Q: The target is a thioredoxin from an unclassified Bacteroidota bacterium.

Target sequence: MKTIKSEGEFRDITGASGTVLVDFFATWCEPCKWLDSILESIDASLPDGSLILKIDSDLYSYLASEYEVRSVPTLLLFVDGKVAWRMNGFKTGPELLEVMETFSRGT

Starting minibinder: SLRERFLRELREAFEKFKDEFLEYARRILKDSGISEEEFRELIESENAYYFYYFYENGIRPEDAIEYFRYILERR

Predicted complex (target, then binder):
Amino acid sequence: MKTIKSEGEFRDITGASGTVLVDFFATWCEPCKWLDSILESIDASLPDGSLILKIDSDLYSYLASEYEVRSVPTLLLFVDGKVAWRMNGFKTGPELLEVMETFSRGT
Amino acid sequence: SLRERFLRELREAFEKFKDEFLEYARRILKDSGISEEEFRELIESENAYYFYYFYENGIRPEDAIEYFRYILERR
């Protein structure tokens, strides 16, 4: 899994073709640590052309605001440069893989 | 900051609906086998706010329970 190191990197990755699951987290957020363990468990099993991206919402507060992230953790799914799905909280690994597969087929 | 705003707003919402929410939470956690002592430990900590947050955002009870078992194991 990759944690972004710049706004430009975020925009380059999420703006590209493919499927990007974005995890907006914060270091003080205990449920974010739980979600991190879930994401680690599926990282090697992601659908082709998919990846997981992590962003520190305190470090990149402007980006968090731009995407209306008001709580952590928040998941956004970018498909071919556009937000196709989002939720506040977490899902199981199998559920996240299903979401990514569902939206990567062109929805 | 995001932390200050998020936690303040969550605490305020929790306190407004506390009685109704805690009755719900007790029923859900009791059905899952979490003891009364464990329940009290959760509601006397910031985890009560996160359980309310999960509830408000539609996290399935069984998924929220797994998170709280993880928290209880680490105490």

A: All structures and outcomes here are computed predictions, with no affinity measured.

Q: The first round combines L2I, R60Y and A64V in the binder. What happens?

A: Leu2 lies against the target's Trp28 and Arg70, Arg60 forms a salt bridge with its Glu95, and Ala64 grazes its Phe90. The variant is far less likely to bind, by the model, and has no reliable placement. Tyrosine cannot keep the salt bridge, which may matter, but the three mutations cannot be separated.

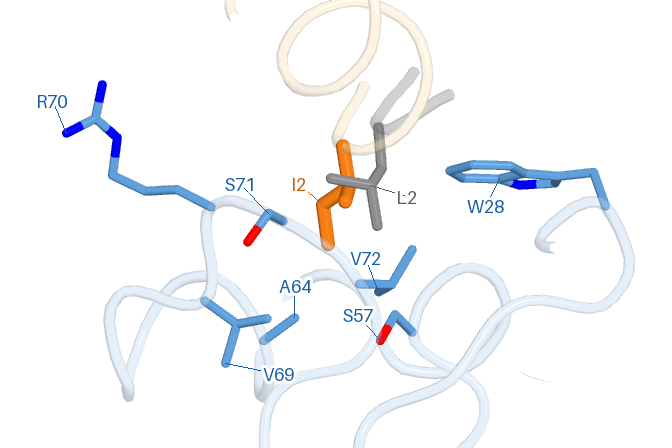
L2I near the target's Trp28 and Arg70, with the old side chain gray, the new one orange and target residues blue. In every panel, a dashed line is a polar contact in that particular model; the text follows the consensus of the predictions, so the two can differ.

Q: What about E66L, in the binder's fourth helix?

A: Glu66 only brushes the target's Trp34. The modelled interaction gets weaker. Leucine does pack against that tryptophan, so the contacts leave the loss unexplained.

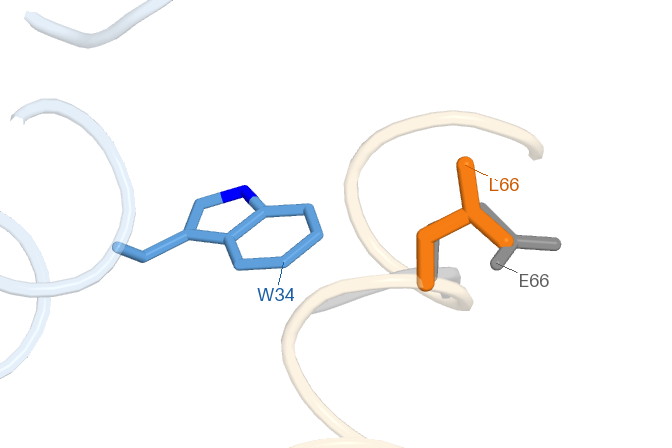
E66L beside the target's Trp34.

Q: How do F6Q, Y53F and A64S fare together?

A: Phe6, in the first helix, rests on the target's Trp28, Ser71 and Val72. Tyr53, in the third, hydrogen-bonds to its Ser71, and Ala64 skims its Phe90. This combination outperforms the start in silico and becomes the baseline.

Gln6 hydrogen-bonds to the backbone of the target's Val72, and the binder's Arg5 now does likewise with Arg70. Phe53 packs on the target's Ser71 and Asn88, while Ser64 stays peripheral. Satisfying the loop's backbone plausibly helps, though this round credits no single mutation.

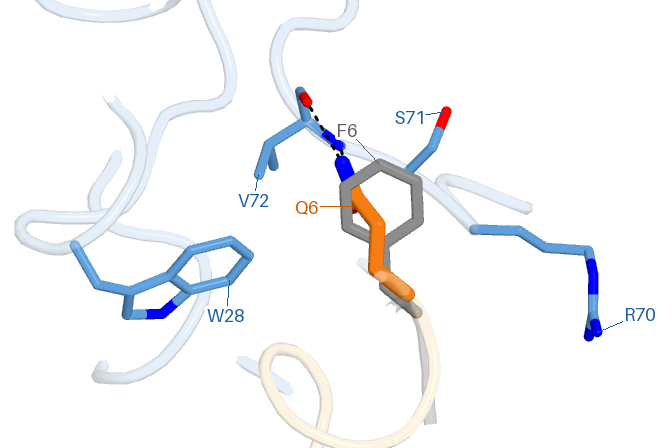
F6Q among the target's Trp28, Ser71 and Val72.

Q: And I59L, in the loop before the binder's fourth helix?

A: Ile59 covers the target's Gly89 and Phe90. With leucine, the design is predicted to bind more weakly than the baseline. Only Phe90 remains in contact with it, and several neighboring contacts slip, suggesting that isoleucine's branching fits this spot better.

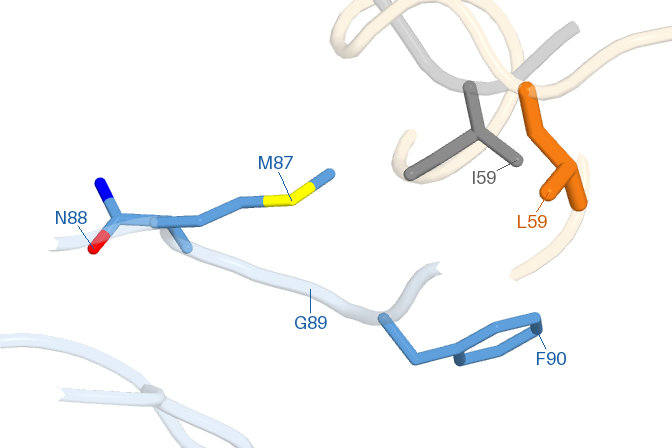
I59L by the target's Gly89 and Phe90.

Q: Does R5K make a difference?

A: Arg5 packs against the target's Arg70 and hydrogen-bonds to its backbone, despite their like charges. Predicted binding is about the same, and the baseline stands. Lysine loses both contacts while staying near that positive charge, so the hydrogen bond looks dispensable.

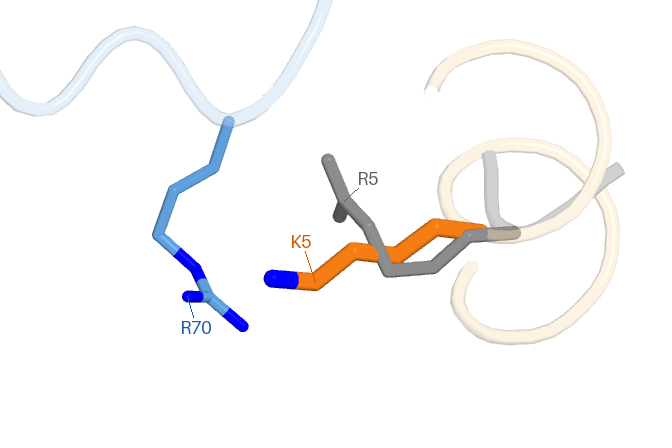
R5K next to the target's Arg70.

Q: What does D63A do in the fourth helix?

A: Asp63 touches the target's Phe90 and sits near its similarly negative Glu95. The modelled interaction hardly changes, so aspartate stays. Alanine keeps the Phe90 contact and removes the charge, with no evident benefit in this setting.

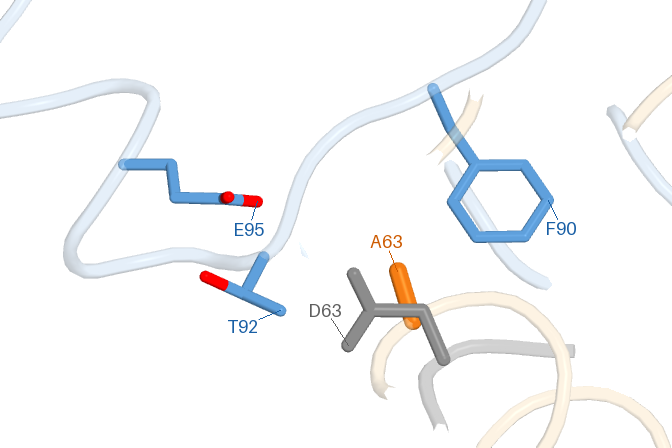
D63A near the target's Phe90 and Glu95.

Q: What if F53Y restores the original tyrosine?

A: Phe53 lies on the target's Ser71 and Asn88. The reversal is expected to be a weaker binder. Tyrosine regains its hydrogen bond to Ser71 but loses Asn88, so packing seems worth more here than the hydroxyl. It also suggests that Y53F contributed to the earlier gain.

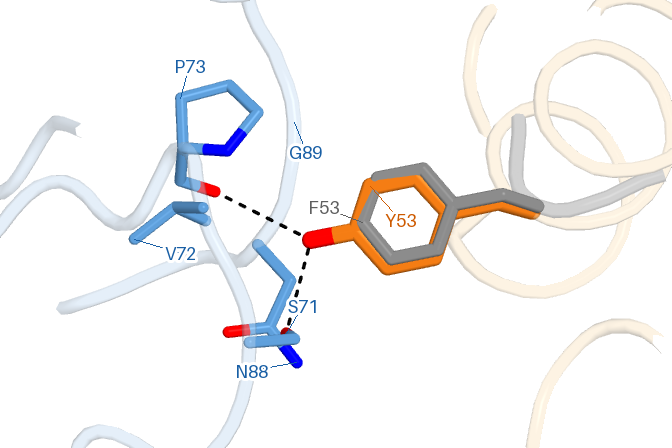
F53Y with the target's Ser71 and Asn88.

Q: How about Y67K, Y70S and I71L, all in the fourth helix?

A: Tyr67 spans the target's Glu30, Pro31, Trp34 and Phe90. Tyr70 also leans on that Trp34, and Ile71 on that Glu30. The variant underperforms badly in silico, and the model cannot settle on a bound arrangement. Removing two rings from a largely hydrophobic patch is a likely cause, although I71L may contribute.

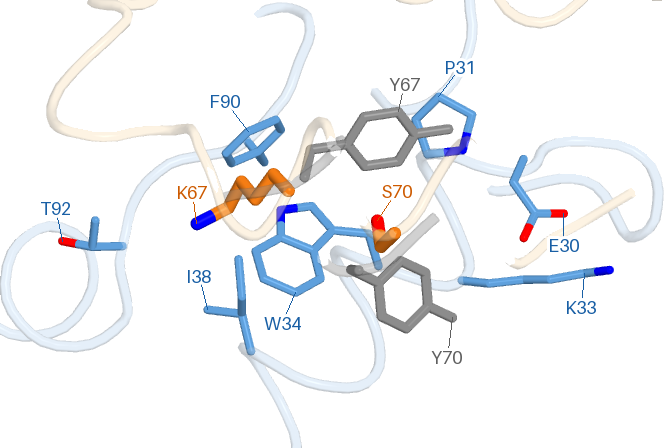
Y67K and Y70S laid onto the earlier design's pose, near the target's Pro31, Trp34 and Phe90.

Q: What comes of R5G, E9D and R60W?

A: Arg5 holds the target's Arg70, Glu9 grazes the same residue, and Arg60 pairs with its Glu95. The modelled interaction gets much weaker. None of the replacements touches the target steadily. Since Lys5 was tolerated without the backbone bond, the lost salt bridge or a helix loosened by glycine seems a likelier explanation.

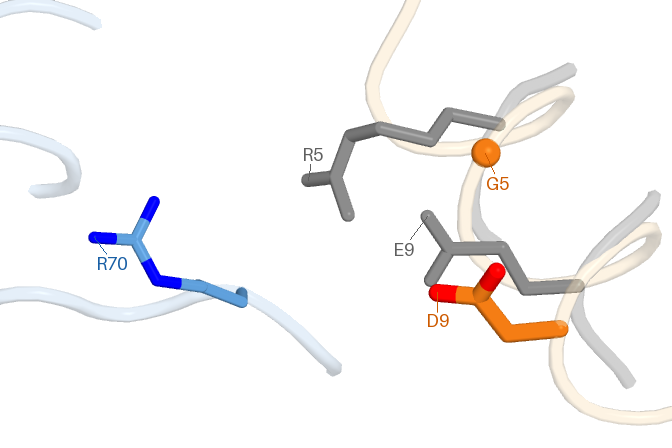
R5G and E9D near the target's Arg70.

Q: And R3Q, E9I and F54Y?

A: Arg3 packs on the target's Trp28, Glu9 is at the fringe of its Arg70, and Phe54 meets its Pro31 and Phe90. Binding becomes far less likely, by the model, with no trustworthy complex. A hydroxyl may suit Phe54's nonpolar surroundings poorly, but either other mutation could be responsible.

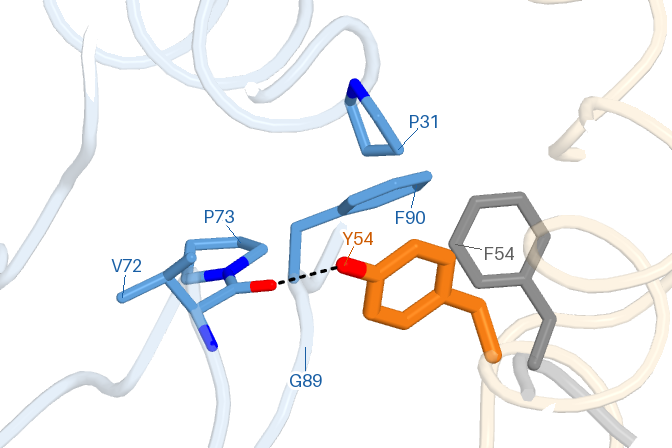
F54Y by the target's Pro31 and Phe90.

Q: Where do Q6S, Y50F and R60K leave the design?

A: Gln6 contacts the target's Trp28, Ser71 and Val72 backbone, Tyr50 its Pro31, and Arg60 its Glu95. The result is predicted to bind more weakly. Phe50 and Lys60 preserve the old contacts, whereas Ser6 bonds to the backbone of the target's Arg70 instead, and the binder's Leu2 leaves Trp28 and Val72. That points tentatively to the shorter side chain at position 6.

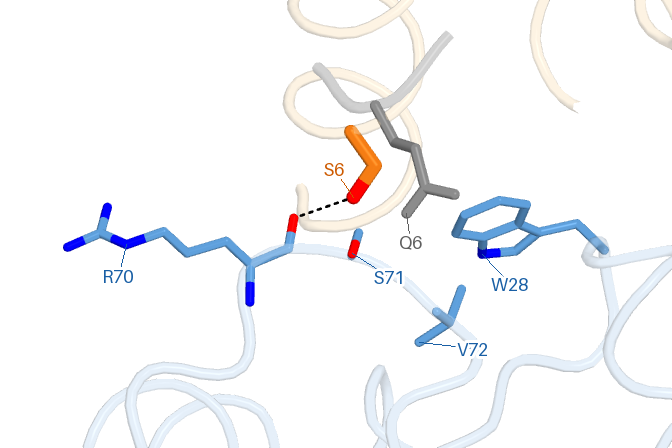
Q6S near the target's Arg70, Ser71 and Val72.

Q: What about L2Y, near the start of the first helix?

A: Leu2 nestles against the target's Trp28 and Val72. The variant performs about level with the baseline in silico and is not kept. Tyrosine also reaches the target's Ser57, Arg70 and Ser71 and hydrogen-bonds to its Val69 backbone. The binder's Tyr67 loses touch with the target's Phe90, perhaps offsetting those gains.

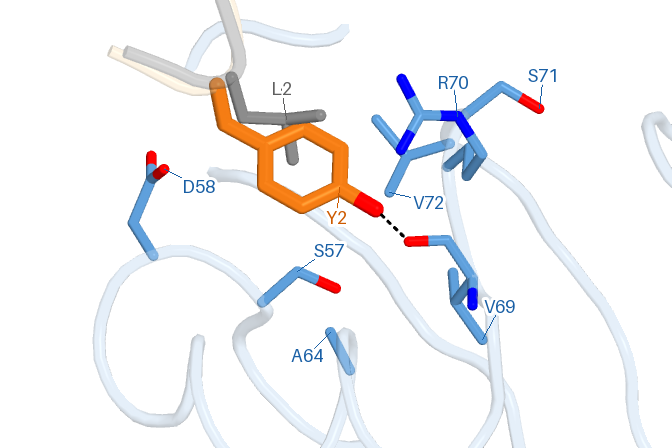
L2Y among the target's Ser57, Val69, Arg70 and Val72.

Q: How do F54W, R60H and Y70L turn out?

A: Phe54 sits on the target's Pro31 and Phe90, Arg60 bridges to its Glu95, and Tyr70 rests on its Trp34. A much weaker binder is expected, and no dependable binding position emerges. Tryptophan may be too bulky, histidine is short and mostly uncharged, and leucine lacks a ring; any of these could contribute.

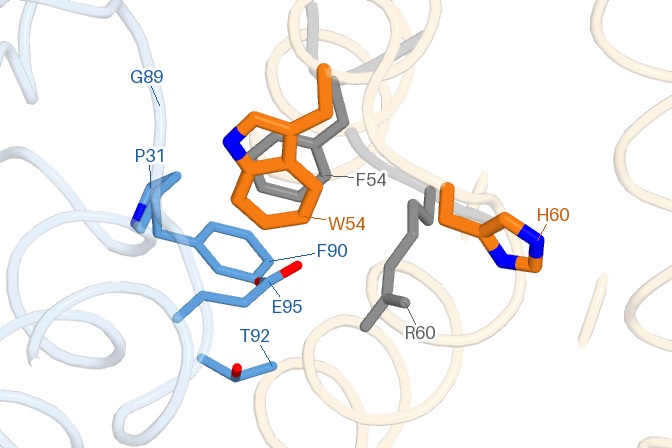
F54W and R60H laid onto the earlier design's pose, near the target's Pro31, Phe90 and Glu95.

Q: What happens with I59A?

A: Ile59 is still against the target's Gly89 and Phe90. The modelled interaction weakens. Alanine makes no lasting contact, and the binder's Tyr67 comes off Phe90. Together with the leucine result, this suggests that both size and shape matter here.

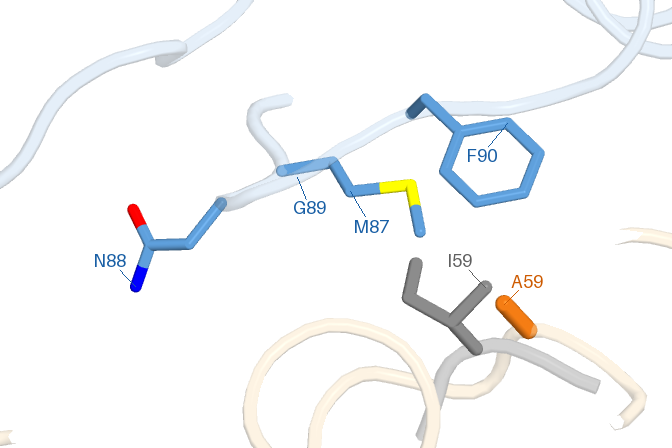
I59A beside the target's Gly89 and Phe90.

Q: And Y50D, in the third helix?

A: Tyr50 packs on the target's Pro31. This variant is predicted to bind more tightly and becomes the baseline. Aspartate still touches Pro31, and the binder's Phe53 extends to the target's Pro73 and Gly89, although Gln6 and Tyr67 lose the target's Trp28 and Phe90 respectively. A smaller side chain may let the helix settle better, but similar Phe53 contacts appeared in an unsuccessful variant, so the reason is uncertain.

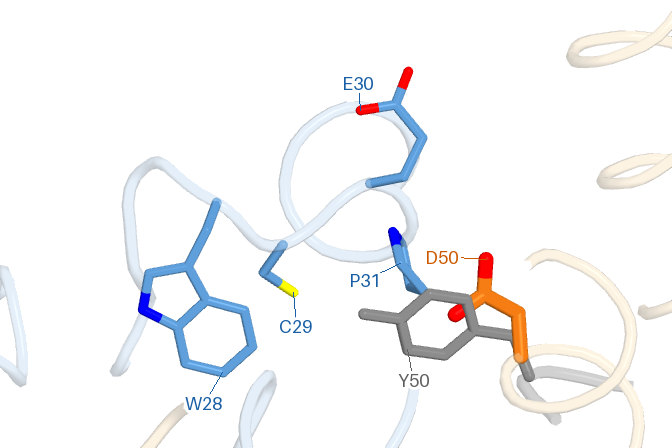
Y50D near the target's Trp28, Glu30 and Pro31.

Q: What does D63A do on this baseline?

A: Asp63 again lies on the target's Phe90, close to its Glu95. The design is more likely to bind, by the model, and the mutation is kept. Ala63 just brushes the target's Phe90 and Thr92. Relief of charge repulsion may help, but the same mutation was neutral before Y50D, so any benefit appears to depend on context.

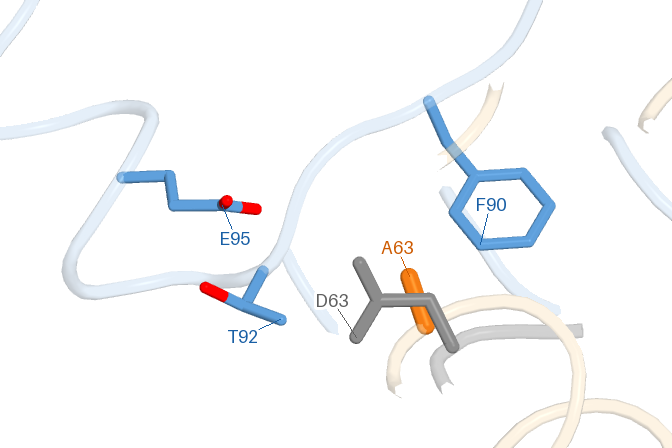
D63A with the target's Phe90, Thr92 and Glu95.

Q: Which design is best overall?

A: The one carrying F6Q, Y50D, Y53F, D63A and A64S. It is expected to be a far stronger binder than the start, and its interface is confidently predicted.

Final sequence: SLRERQLRELREAFEKFKDEFLEYARRILKDSGISEEEFRELIESENAYDFYFFYENGIRPEASIEYFRYILERR

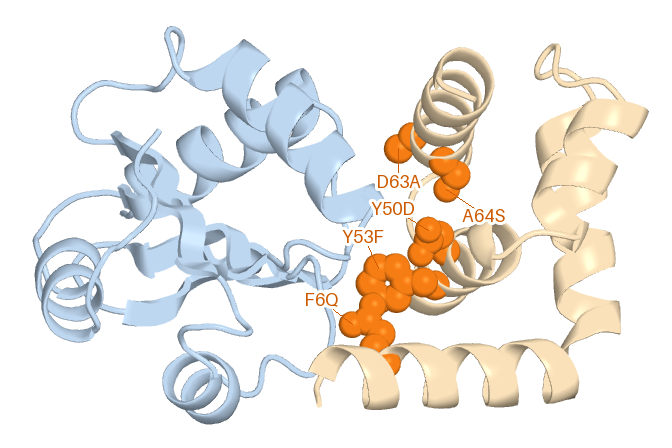
The final complex, with the target pale blue, the binder pale orange and side chains that differ from the start as orange spheres.

Q: What does this target want from a binder?

A: The predictions favor hydrophobic cover for the target's Pro31, Trp34, Gly89 and Phe90, supplied by the binder's Phe54, Ile59, Tyr67 and Tyr70. Along the target's Ser71 to Pro73 loop, they favor Phe53 over tyrosine, with Gln6 reaching the backbone. The binder's Leu2 and Arg3 flank the target's Trp28, Asn57 hydrogen-bonds to its Asn88, and Arg60 pairs with its Glu95. Aspartate suits binder position 50 and, alongside it, alanine suits 63.

They disfavor leucine or alanine at binder position 59 and leucine at 66. Replacing Phe54 or the fourth helix's interface tyrosines, or removing the charge at 60, also looks risky, though that evidence comes only from combined mutations. Extra contacts alone do not reliably improve predicted binding.